The target was a bacterial polymerase nucleotidyl transferase domain-containing protein.

Its sequence: MKSSKDIKTKLEDRKKELFEKSPIKTLAIFGSFARNEQKLTSDLDLMVEFHSRVGSEFIELADELEEILGIKVDLVSKKGIKERYFERIKEDLIYV

The starting binder, a nanobody, numbered sequentially along its chain: EVQLVESGGGLVQPGRSLTLSCAASGSIVFLYPMGWYRQAPGKQRELVAAIVDDSTNYADSVKGRFTISRDNAKNSIYLQMNSLRPEDTALYYCARIGGSRPDSNYWGQGTQVTVSS

Predicted complex (target, then binder):
Amino acid sequence: MKSSKDIKTKLEDRKKELFEKSPIKTLAIFGSFARNEQKLTSDLDLMVEFHSRVGSEFIELADELEEILGIKVDLVSKKGIKERYFERIKEDLIYV
Amino acid sequence: EVQLVESGGGLVQPGRSLTLSCAASGSIVFLYPMGWYRQAPGKQRELVAAIVDDSTNYADSVKGRFTISRDNAKNSIYLQMNSLRPEDTALYYCARIGGSRPDSNYWGQGTQVTVSS
């Protein structure tokens, strides 16, 4: 089982390439991995914010993140997160 | 575990309308990309419509006729299908989209739409 520290390190190693391919403003770990509560079967929750509108780039980013990390990734956009829900998770976020 | 249950399929005449519904377990439909796929007999499953945040995307064959929408209070997504054609006949699947590969998605069991005179 990978830790959030391992995940962050792998993402940081590829950050320049990732942020150049897509208009990523921020990328953060949340959910069970951010709280160190993940199980062997847990998917990794990642939150992304973009500088500009994206289309297929969202799906391509999700594919690339799974390839880099070797685990299933549930990628969500910060724009789609209701403010009330974001307030509940924001102190758990681990930014890359 | 995510469970997706489609409903609203049926037999309709060409030119008619139909609304598909997909209810998701849990209160998470607004967090993730969601979509509708379809699979006609002997064909590969294809994306019909997707909703990512407030952005929607459609297959060229359905643009202007189909509309995807999301109701976060009901944890549901919908597909409004207007001006149905025989070539729209397929098994329609709701999906929580995780990537470009089918095994990246969570799938419902599907609801049949048959367009026939």
């Amino acid at each position: 089982m990978k830790s959030s520290k391992d995940i962050k390190t792998k993402l940081e190693d590829r950050k320049k390439e990732l942020f150049e391919k897509s208009p990523i403003k921020t990328l953060a770990i949340f959910g069970s991995f951010a709280r160190n509560e993940q199980k062997l079967t847990s998917d990794l929750d990642l939150m992304v914010e973009f500088h500009s509108r994206v289309g297929s780039e969202f799906i391509e980013l999700a594919d690339e993140l799974e390839e880099i990390l070797g685990i299933k990734v549930d990628l969500v956009s910060k724009k789609g997160i209701k403010e009330r829900y974001f307030e509940r998770i924001k102190e758990d976020l681990i930014y890359v | 575990e995510v469970q997706l249950v489609e409903s609203g399929g049926g037999l309709v005449q060409p030119g008619r309308s139909l609304t598909l519904s997909c209810a998701a377990s849990g209160s998470i439909v607004f967090l993730y990309p969601m979509g509708w796929y379809r699979q006609a007999p002997g064909k590969q499953r294809e994306l019909v419509a997707a909703i990512v945040d407030d952005s929607t995307n459609y297959a060229d064959s359905v643009k202007g006729r189909f509309t995807i929408s999301r109701d976060n209070a009901k944890n549901s997504i919908y597909l409004q299908m207007n001006s149905l054609r025989p070539e729209d006949t397929a098994l329609y699947y709701c999906a929580r989209i995780g990537g470009s590969r089918p095994d990246s998605n969570y799938w419902g069991q599907g609801t049949q739409v048959t367009v026939s005179s």

Every structure and outcome here came from computation, not experiment.

Round one changed the binder's Ser100 to Asp, Asp103 to Asn and Tyr106 to Lys. Ser100 had hydrogen-bonded to target Asp63, while the others grazed target Lys72. Upon these changes, the complex was predicted to form far less readily. No reliable pose emerged, but an acid facing Asp63 may have been repelled.

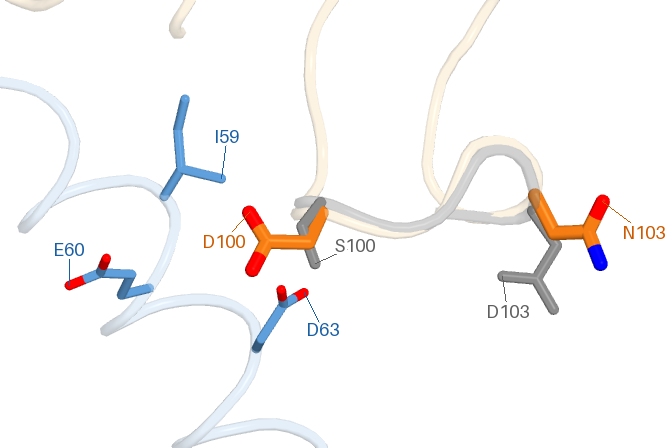
Ser100 to Asp and Asp103 to Asn, old side chains gray and new orange, with target Ile59, Glu60 and Asp63 blue. Throughout, dashed lines are the polar contacts of just the one model drawn; some don't hold up in repeat predictions, and the text doesn't count them.

Round two changed only Ser104, which brushed target Glu66 and Lys72, to Val. The outcome was a greatly destabilized modelled complex. The binder could not be placed with confidence, and such faint contacts did not explain why.

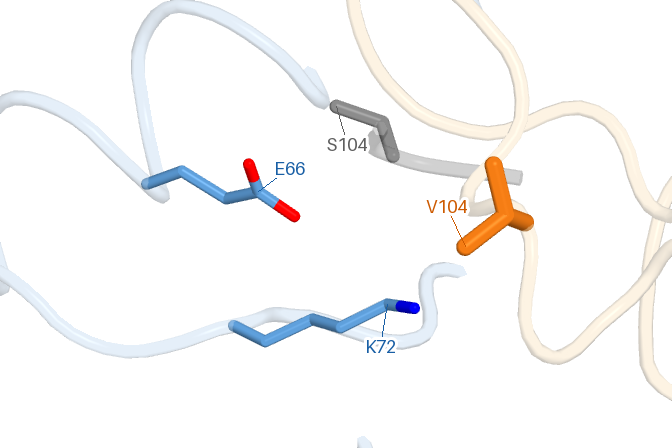
Ser104 to Val, laid onto the earlier pose, with target Glu66 and Lys72.

Next came Val52 to Phe, Gly98 to Met and Asn105 to Asp. Val52 had rested on target Phe58, Gly98 skimmed target Ala62 and Glu66, and Asn105 had no steady partner. Versus the running best, still the starting design, predicted binding was worse. The pose was uncertain, so crowding by larger side chains was only a guess.

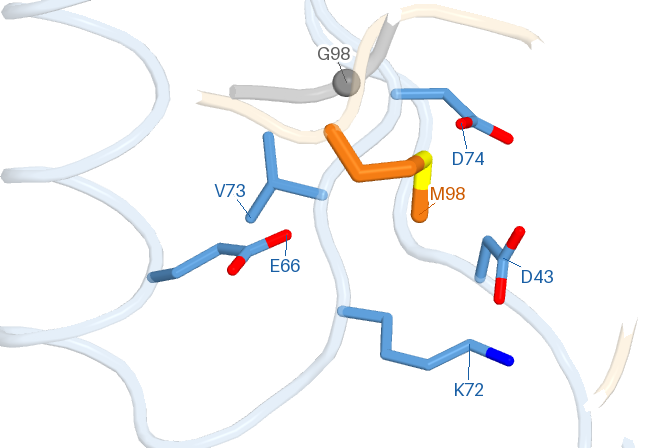
Gly98 to Met, with target Asp43, Glu66, Lys72 and Asp74.

Round four altered Leu31 to Pro and Gly98 to Arg. Leu31 had lightly touched target Val76, Ser77 and Ile81, and Gly98 was similarly peripheral. The predicted grip tightened, and both changes were kept. Pro31 lay against target Gly80, while Arg98 leaned on target Lys72 and formed salt bridges with target Asp43 and Asp74. That charge pairing plausibly helped, though neither change was tested alone.

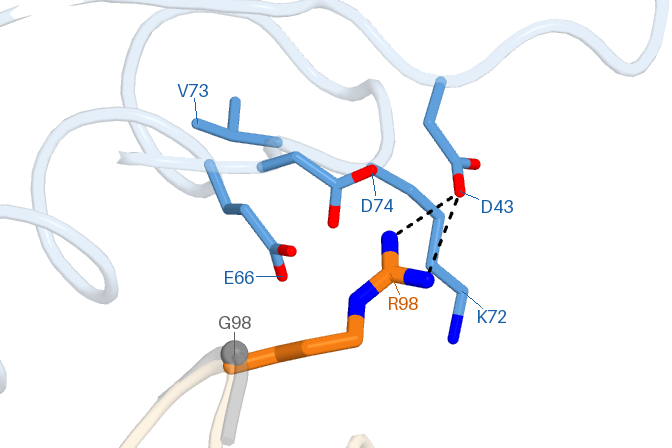
Gly98 to Arg, with target Asp43, Lys72 and Asp74.

Round five changed Pro31, on target Gly80, to Val, and Asp53, which hydrogen-bonded to target Ser77 and met Lys79, to Ser. The modelled complex formed about as readily, so the running best stayed. Both new residues only grazed those partners, suggesting the contacts were dispensable here.

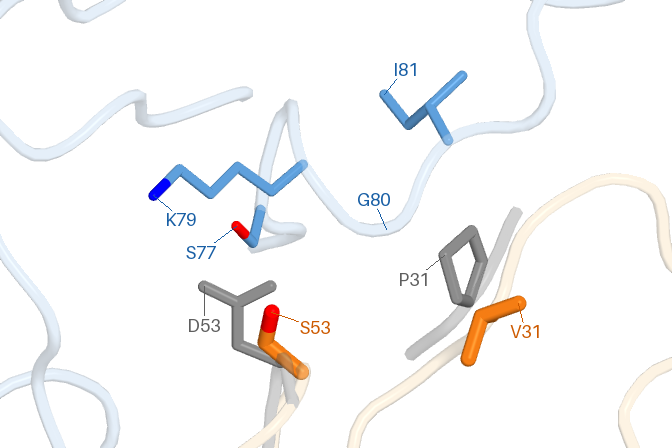
Pro31 to Val and Asp53 to Ser, with target Ser77, Lys79 and Gly80.

Round six changed Ser100, the partner of target Asp63, to His. This destabilized the predicted complex. No dependable pose remained; perhaps the larger ring could not reproduce serine's hydrogen bonds in this particular design.

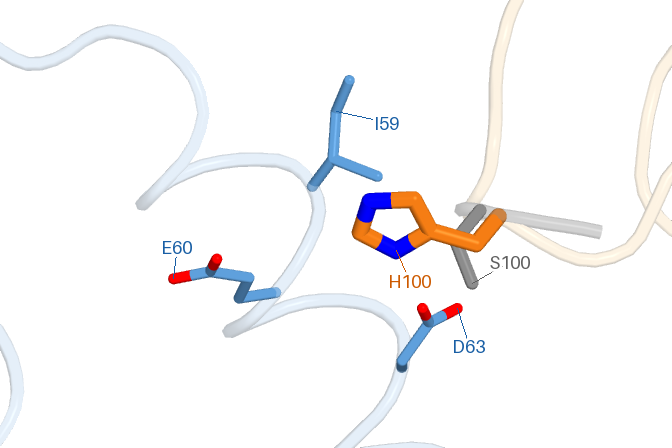
Ser100 to His, with target Ile59, Glu60 and Asp63.

Round seven changed Pro33 to Tyr and Val52 to Ile, both at positions resting on target Phe58. Versus the running best, this design was predicted to bind better, and replaced it. Both residues kept Phe58, Tyr33 added target Ile59, and Ile52 added target Ser77. The binder's Pro31 gained a backbone hydrogen bond with Ser77, although packing on target Tyr85 disappeared. Together, the larger side chains probably covered the hydrophobic patch more fully.

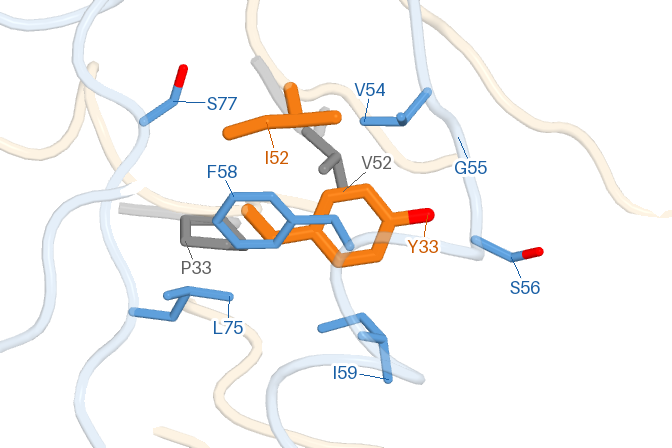
Val52 to Ile and Pro33 to Tyr, with target Phe58, Ile59 and Ser77.

The binder was then altered at Phe30, which scarcely reached target Gly80 and became Ser. Its computed grip tightened, and serine was carried forward. Ser30 nestled against Gly80 and hydrogen-bonded to its backbone, though binder Asp54 lost a salt bridge with target Lys79. A small hydroxyl apparently suited that exposed backbone better than a bulky ring.

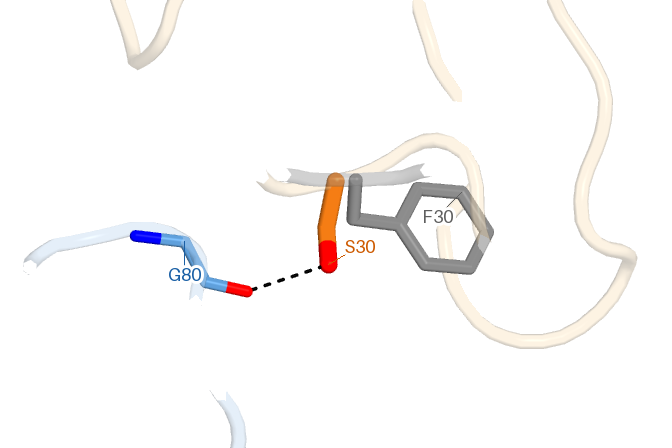
Phe30 to Ser, with target Gly80.

Round nine changed Asp54, salt-bridged and hydrogen-bonded to target Arg53, to Glu, and Ser100, bonded to target Asp63, to Asn. Upon these changes, the modelled complex formed far less readily. Asn100 preserved the Asp63 bonds, but Glu54 hardly met Arg53. The longer acid was therefore a suspect, without clearing asparagine.

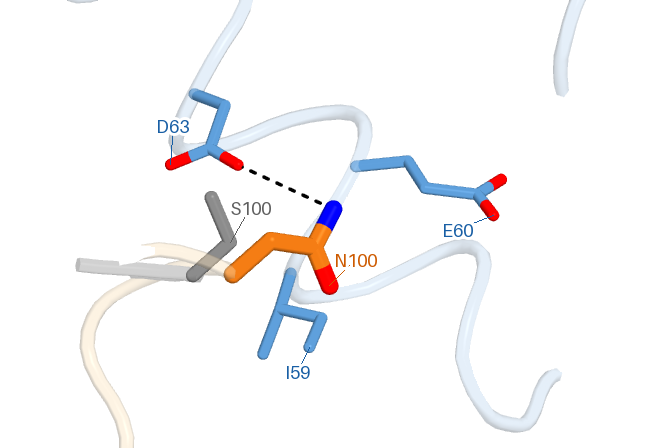
Ser100 to Asn, with target Ile59, Glu60 and Asp63.

Round ten changed Ser30 to His, Ile52 to Ser and Asp54 to Glu, at positions contacting target Gly80, Phe58 and Arg53 respectively. The outcome was a strongly destabilized predicted complex. In a shifted pose, His30 kept Gly80 and Glu54 bridged to Arg53, but Ser52 held nothing steadily, and the backbone bond to target Ser77 vanished. Losing isoleucine's hydrophobic packing likely contributed.

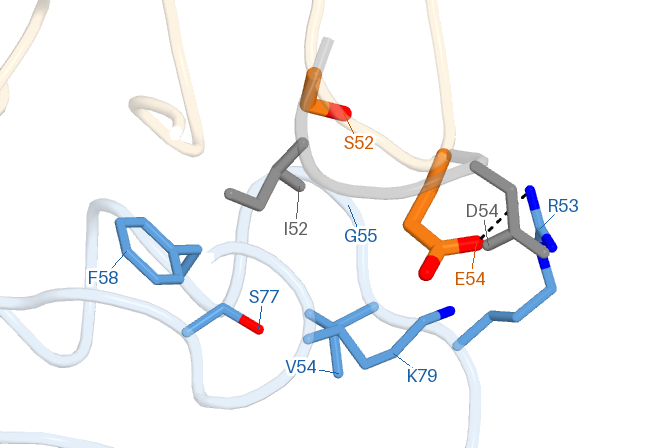
Asp54 to Glu and Ile52 to Ser, with target Arg53, Val54 and Phe58.

Round eleven changed Ser30, bonded to target Gly80, to Tyr, and Arg98, paired with target Asp43 and Asp74, to Val. Versus the running best, computed binding was far worse. Tyr30 lay on target Lys82, and Val98 made only glancing contacts. Either loss of polar contacts could have been responsible.

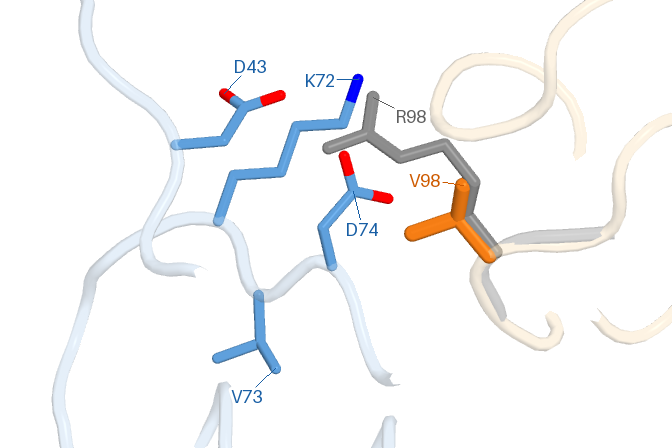
Arg98 to Val, with target Asp43, Lys72 and Asp74.

Round twelve altered Asp53, on target Ser77 and Lys79, to Thr, and Ser100, on target Asp63, to Ile. The predicted grip loosened sharply. There was no trustworthy pose, but isoleucine's side chain cannot hydrogen-bond to Asp63, which may have mattered.

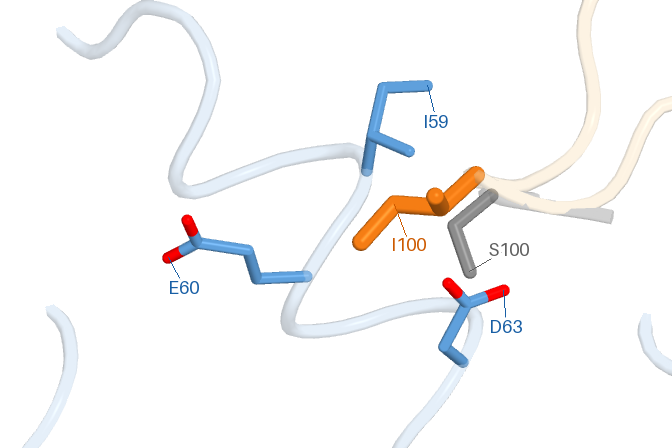
Ser100 to Ile, with target Ile59, Glu60 and Asp63.

Round thirteen changed Tyr33, covering target Phe58 and Ile59, to His, and Ser100, on target Asp63, to Leu. The complex was then predicted to form much less readily. The pose moved: His33 kept Phe58 and bonded to the backbone of target Leu75, while Leu100 took over Ile59 but hydrogen-bonded to Asp63 only through its backbone. Bonds to target Ser77 and Gly80 also broke, probably adding to the cost.

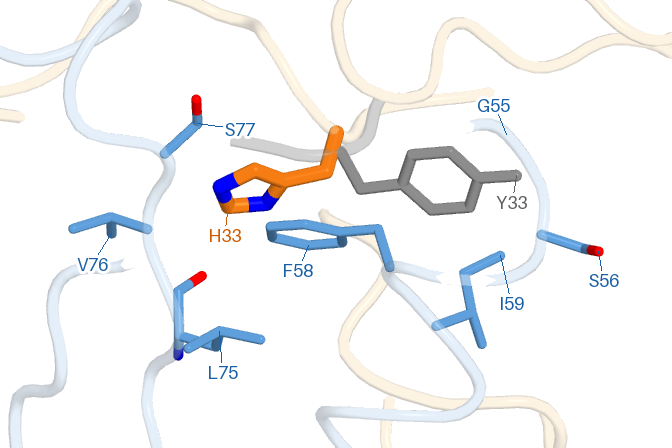
Tyr33 to His, with target Phe58, Ile59 and Leu75.

Round fourteen changed Pro31 to Gln, Ser100 to His and Ser104 to Asn. Pro31 had contacted target Val76, Ser77 and Gly80, Ser100 held target Asp63, and Ser104 had no lasting contact. The combination stabilized the modelled complex and became the running best. Gln31 kept Val76 and the Ser77 backbone bond while reaching target Ile81. His100 kept the Asp63 bonds and added packing on target Ile59 and Glu60, and Asn104 brushed target Glu66. Binder Asp54 switched its salt bridge from target Arg53 to Lys79. Histidine alone had hurt earlier, so its effect seemingly depended on its surroundings.

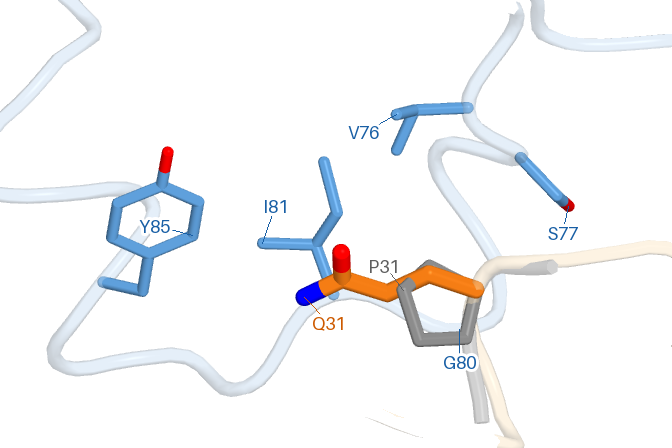
Pro31 to Gln, with target Val76, Ser77, Gly80 and Ile81.

Round fifteen changed Ile28 to Thr, Arg98 to Gly and Asn104 to Asp. Ile28 had no steady partner, Arg98 engaged target Asp43 and the Val73 backbone, and Asn104 grazed target Glu66. Versus the running best, predicted binding was about equal, and nothing was adopted. Thr28 stayed free, Gly98 made little contact, and Asp104 sat near the like charges of target Asp63 and Glu66. Binder Tyr32 gained a hydrogen bond to target Asp74, which perhaps compensated, as might removing arginine's charge from beside target Lys72.

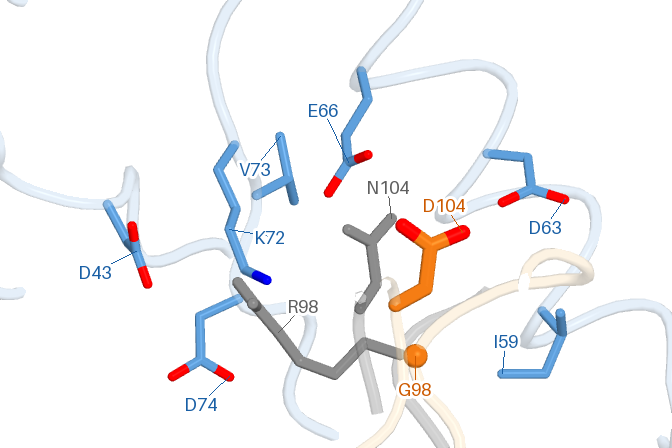
Arg98 to Gly and Asn104 to Asp, with target Asp43, Asp63, Glu66 and Lys72.

Round sixteen altered Ser30 to Thr, Tyr32 to Arg and Ile52 to Thr. Their target partners had included Gly80, Val76 and Phe58, respectively. The modelled grip loosened greatly. No clear pose emerged, but more polar residues at 32 and 52 plausibly suited those hydrophobic partners poorly.

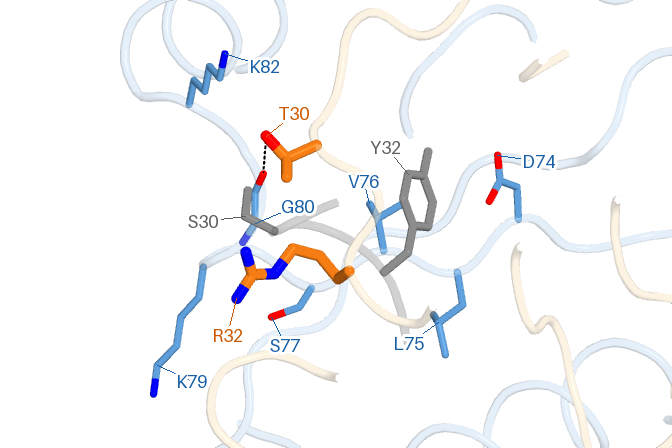
Tyr32 to Arg and Ser30 to Thr, with target Asp74, Val76 and Gly80.

Round seventeen changed Tyr32, on target Val76, to Lys; Arg96, salt-bridged to target Asp74, to Asn; and Ile97, on target Ile59, to Met. Upon these changes, the computed complex formed far less readily. Lys32 kept Val76 and bridged to Asp74, Met97 kept Ile59, and Asn96 lost steady contact. The new bridge apparently could not make up for what the original residues supplied.

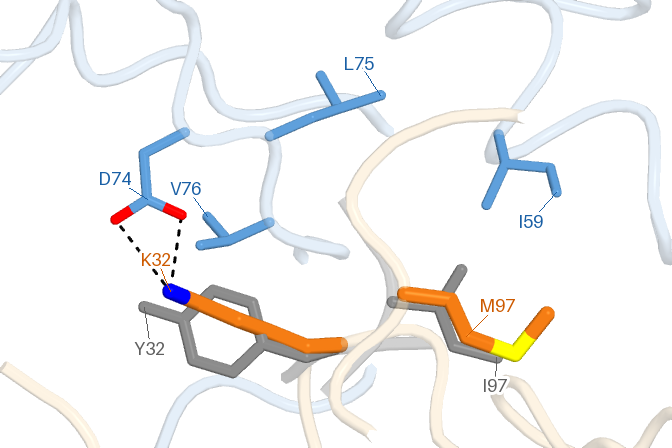
Tyr32 to Lys and Ile97 to Met, with target Ile59, Asp74 and Val76.

Round eighteen changed Asp54 to Asn, Arg98 to Tyr and Gly99 to Arg. The first two had bridged to target Lys79 and Asp43, while Gly99 skimmed target Ile59 and Asp63. The predicted outcome was a severely destabilized complex. Tyr98 hydrogen-bonded to target Glu66, and Arg99 paired with Asp63 and Glu66. However, both old bridges and binder His100's side-chain bond to Asp63 disappeared, possibly outweighing the gains.

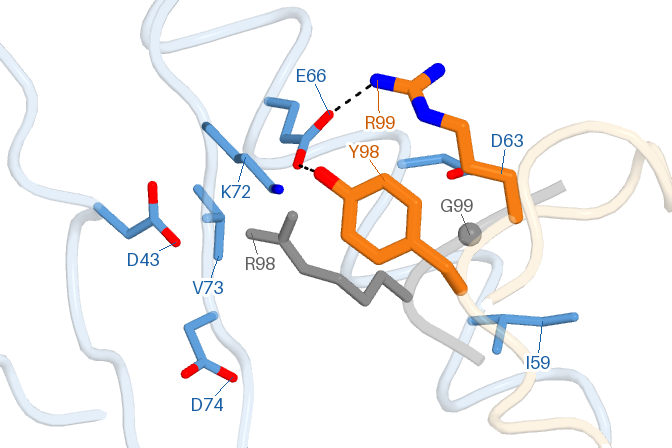
Arg98 to Tyr and Gly99 to Arg, with target Asp43, Asp63 and Glu66.

Round nineteen changed Gln31, on target Val76, Ser77 and Ile81, to Leu, and His100, on target Ile59, Glu60 and Asp63, to Ser. This design was predicted to bind about as well as the running best, which stayed. Leu31 retained its partners and added target Gly80, Ser100 held Asp63, and binder Arg98 traded target Asp43 for Glu66. The preserved hydrogen bonds may have mattered more than which residues supplied them.

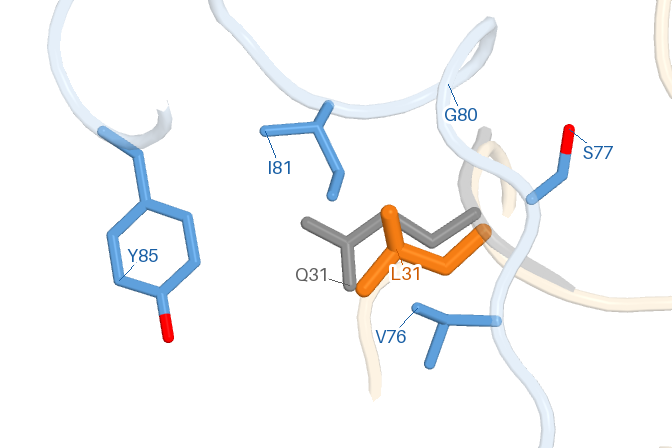
Gln31 to Leu, with target Val76, Ser77, Gly80 and Ile81.

The overall best came from round fourteen and was predicted to bind far better than the start, with a confidently modelled interface. It carried Phe30 to Ser, Leu31 to Gln, Pro33 to Tyr, Val52 to Ile, Gly98 to Arg, Ser100 to His and Ser104 to Asn.

Its sequence: EVQLVESGGGLVQPGRSLTLSCAASGSIVSQYYMGWYRQAPGKQRELVAAIIDDSTNYADSVKGRFTISRDNAKNSIYLQMNSLRPEDTALYYCARIRGHRPDNNYWGQGTQVTVSS

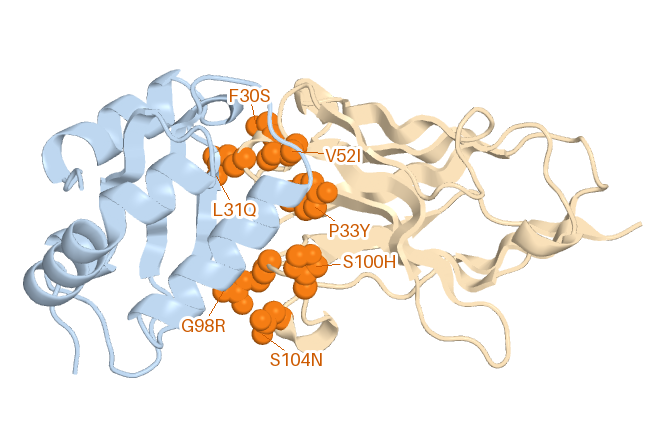
The whole final complex, target pale blue and binder pale orange, with side chains differing from the start as orange spheres.

So what did this target want? The predictions favored hydrophobic cover for its Phe58, Ile59 and Val76, supplied by binder Tyr32, Tyr33, Ile52 and Ile97. Around that core, they favored a small hydroxyl at binder position 30 for target Gly80, a backbone bond from the tolerant position 31 to target Ser77, and serine or, in some settings, histidine at 100 for target Asp63. The best design also paired Arg96, Arg98 and Asp54 with target Asp74, Asp43 and Lys79, although glycine could stand in at 98 in one combination.

The predictions disfavored valine at binder position 104. With less certainty, because the changes came in groups, they also argued against acidic or aliphatic residues at 100, small polar residues at 52, and replacing Asp54 or Arg96.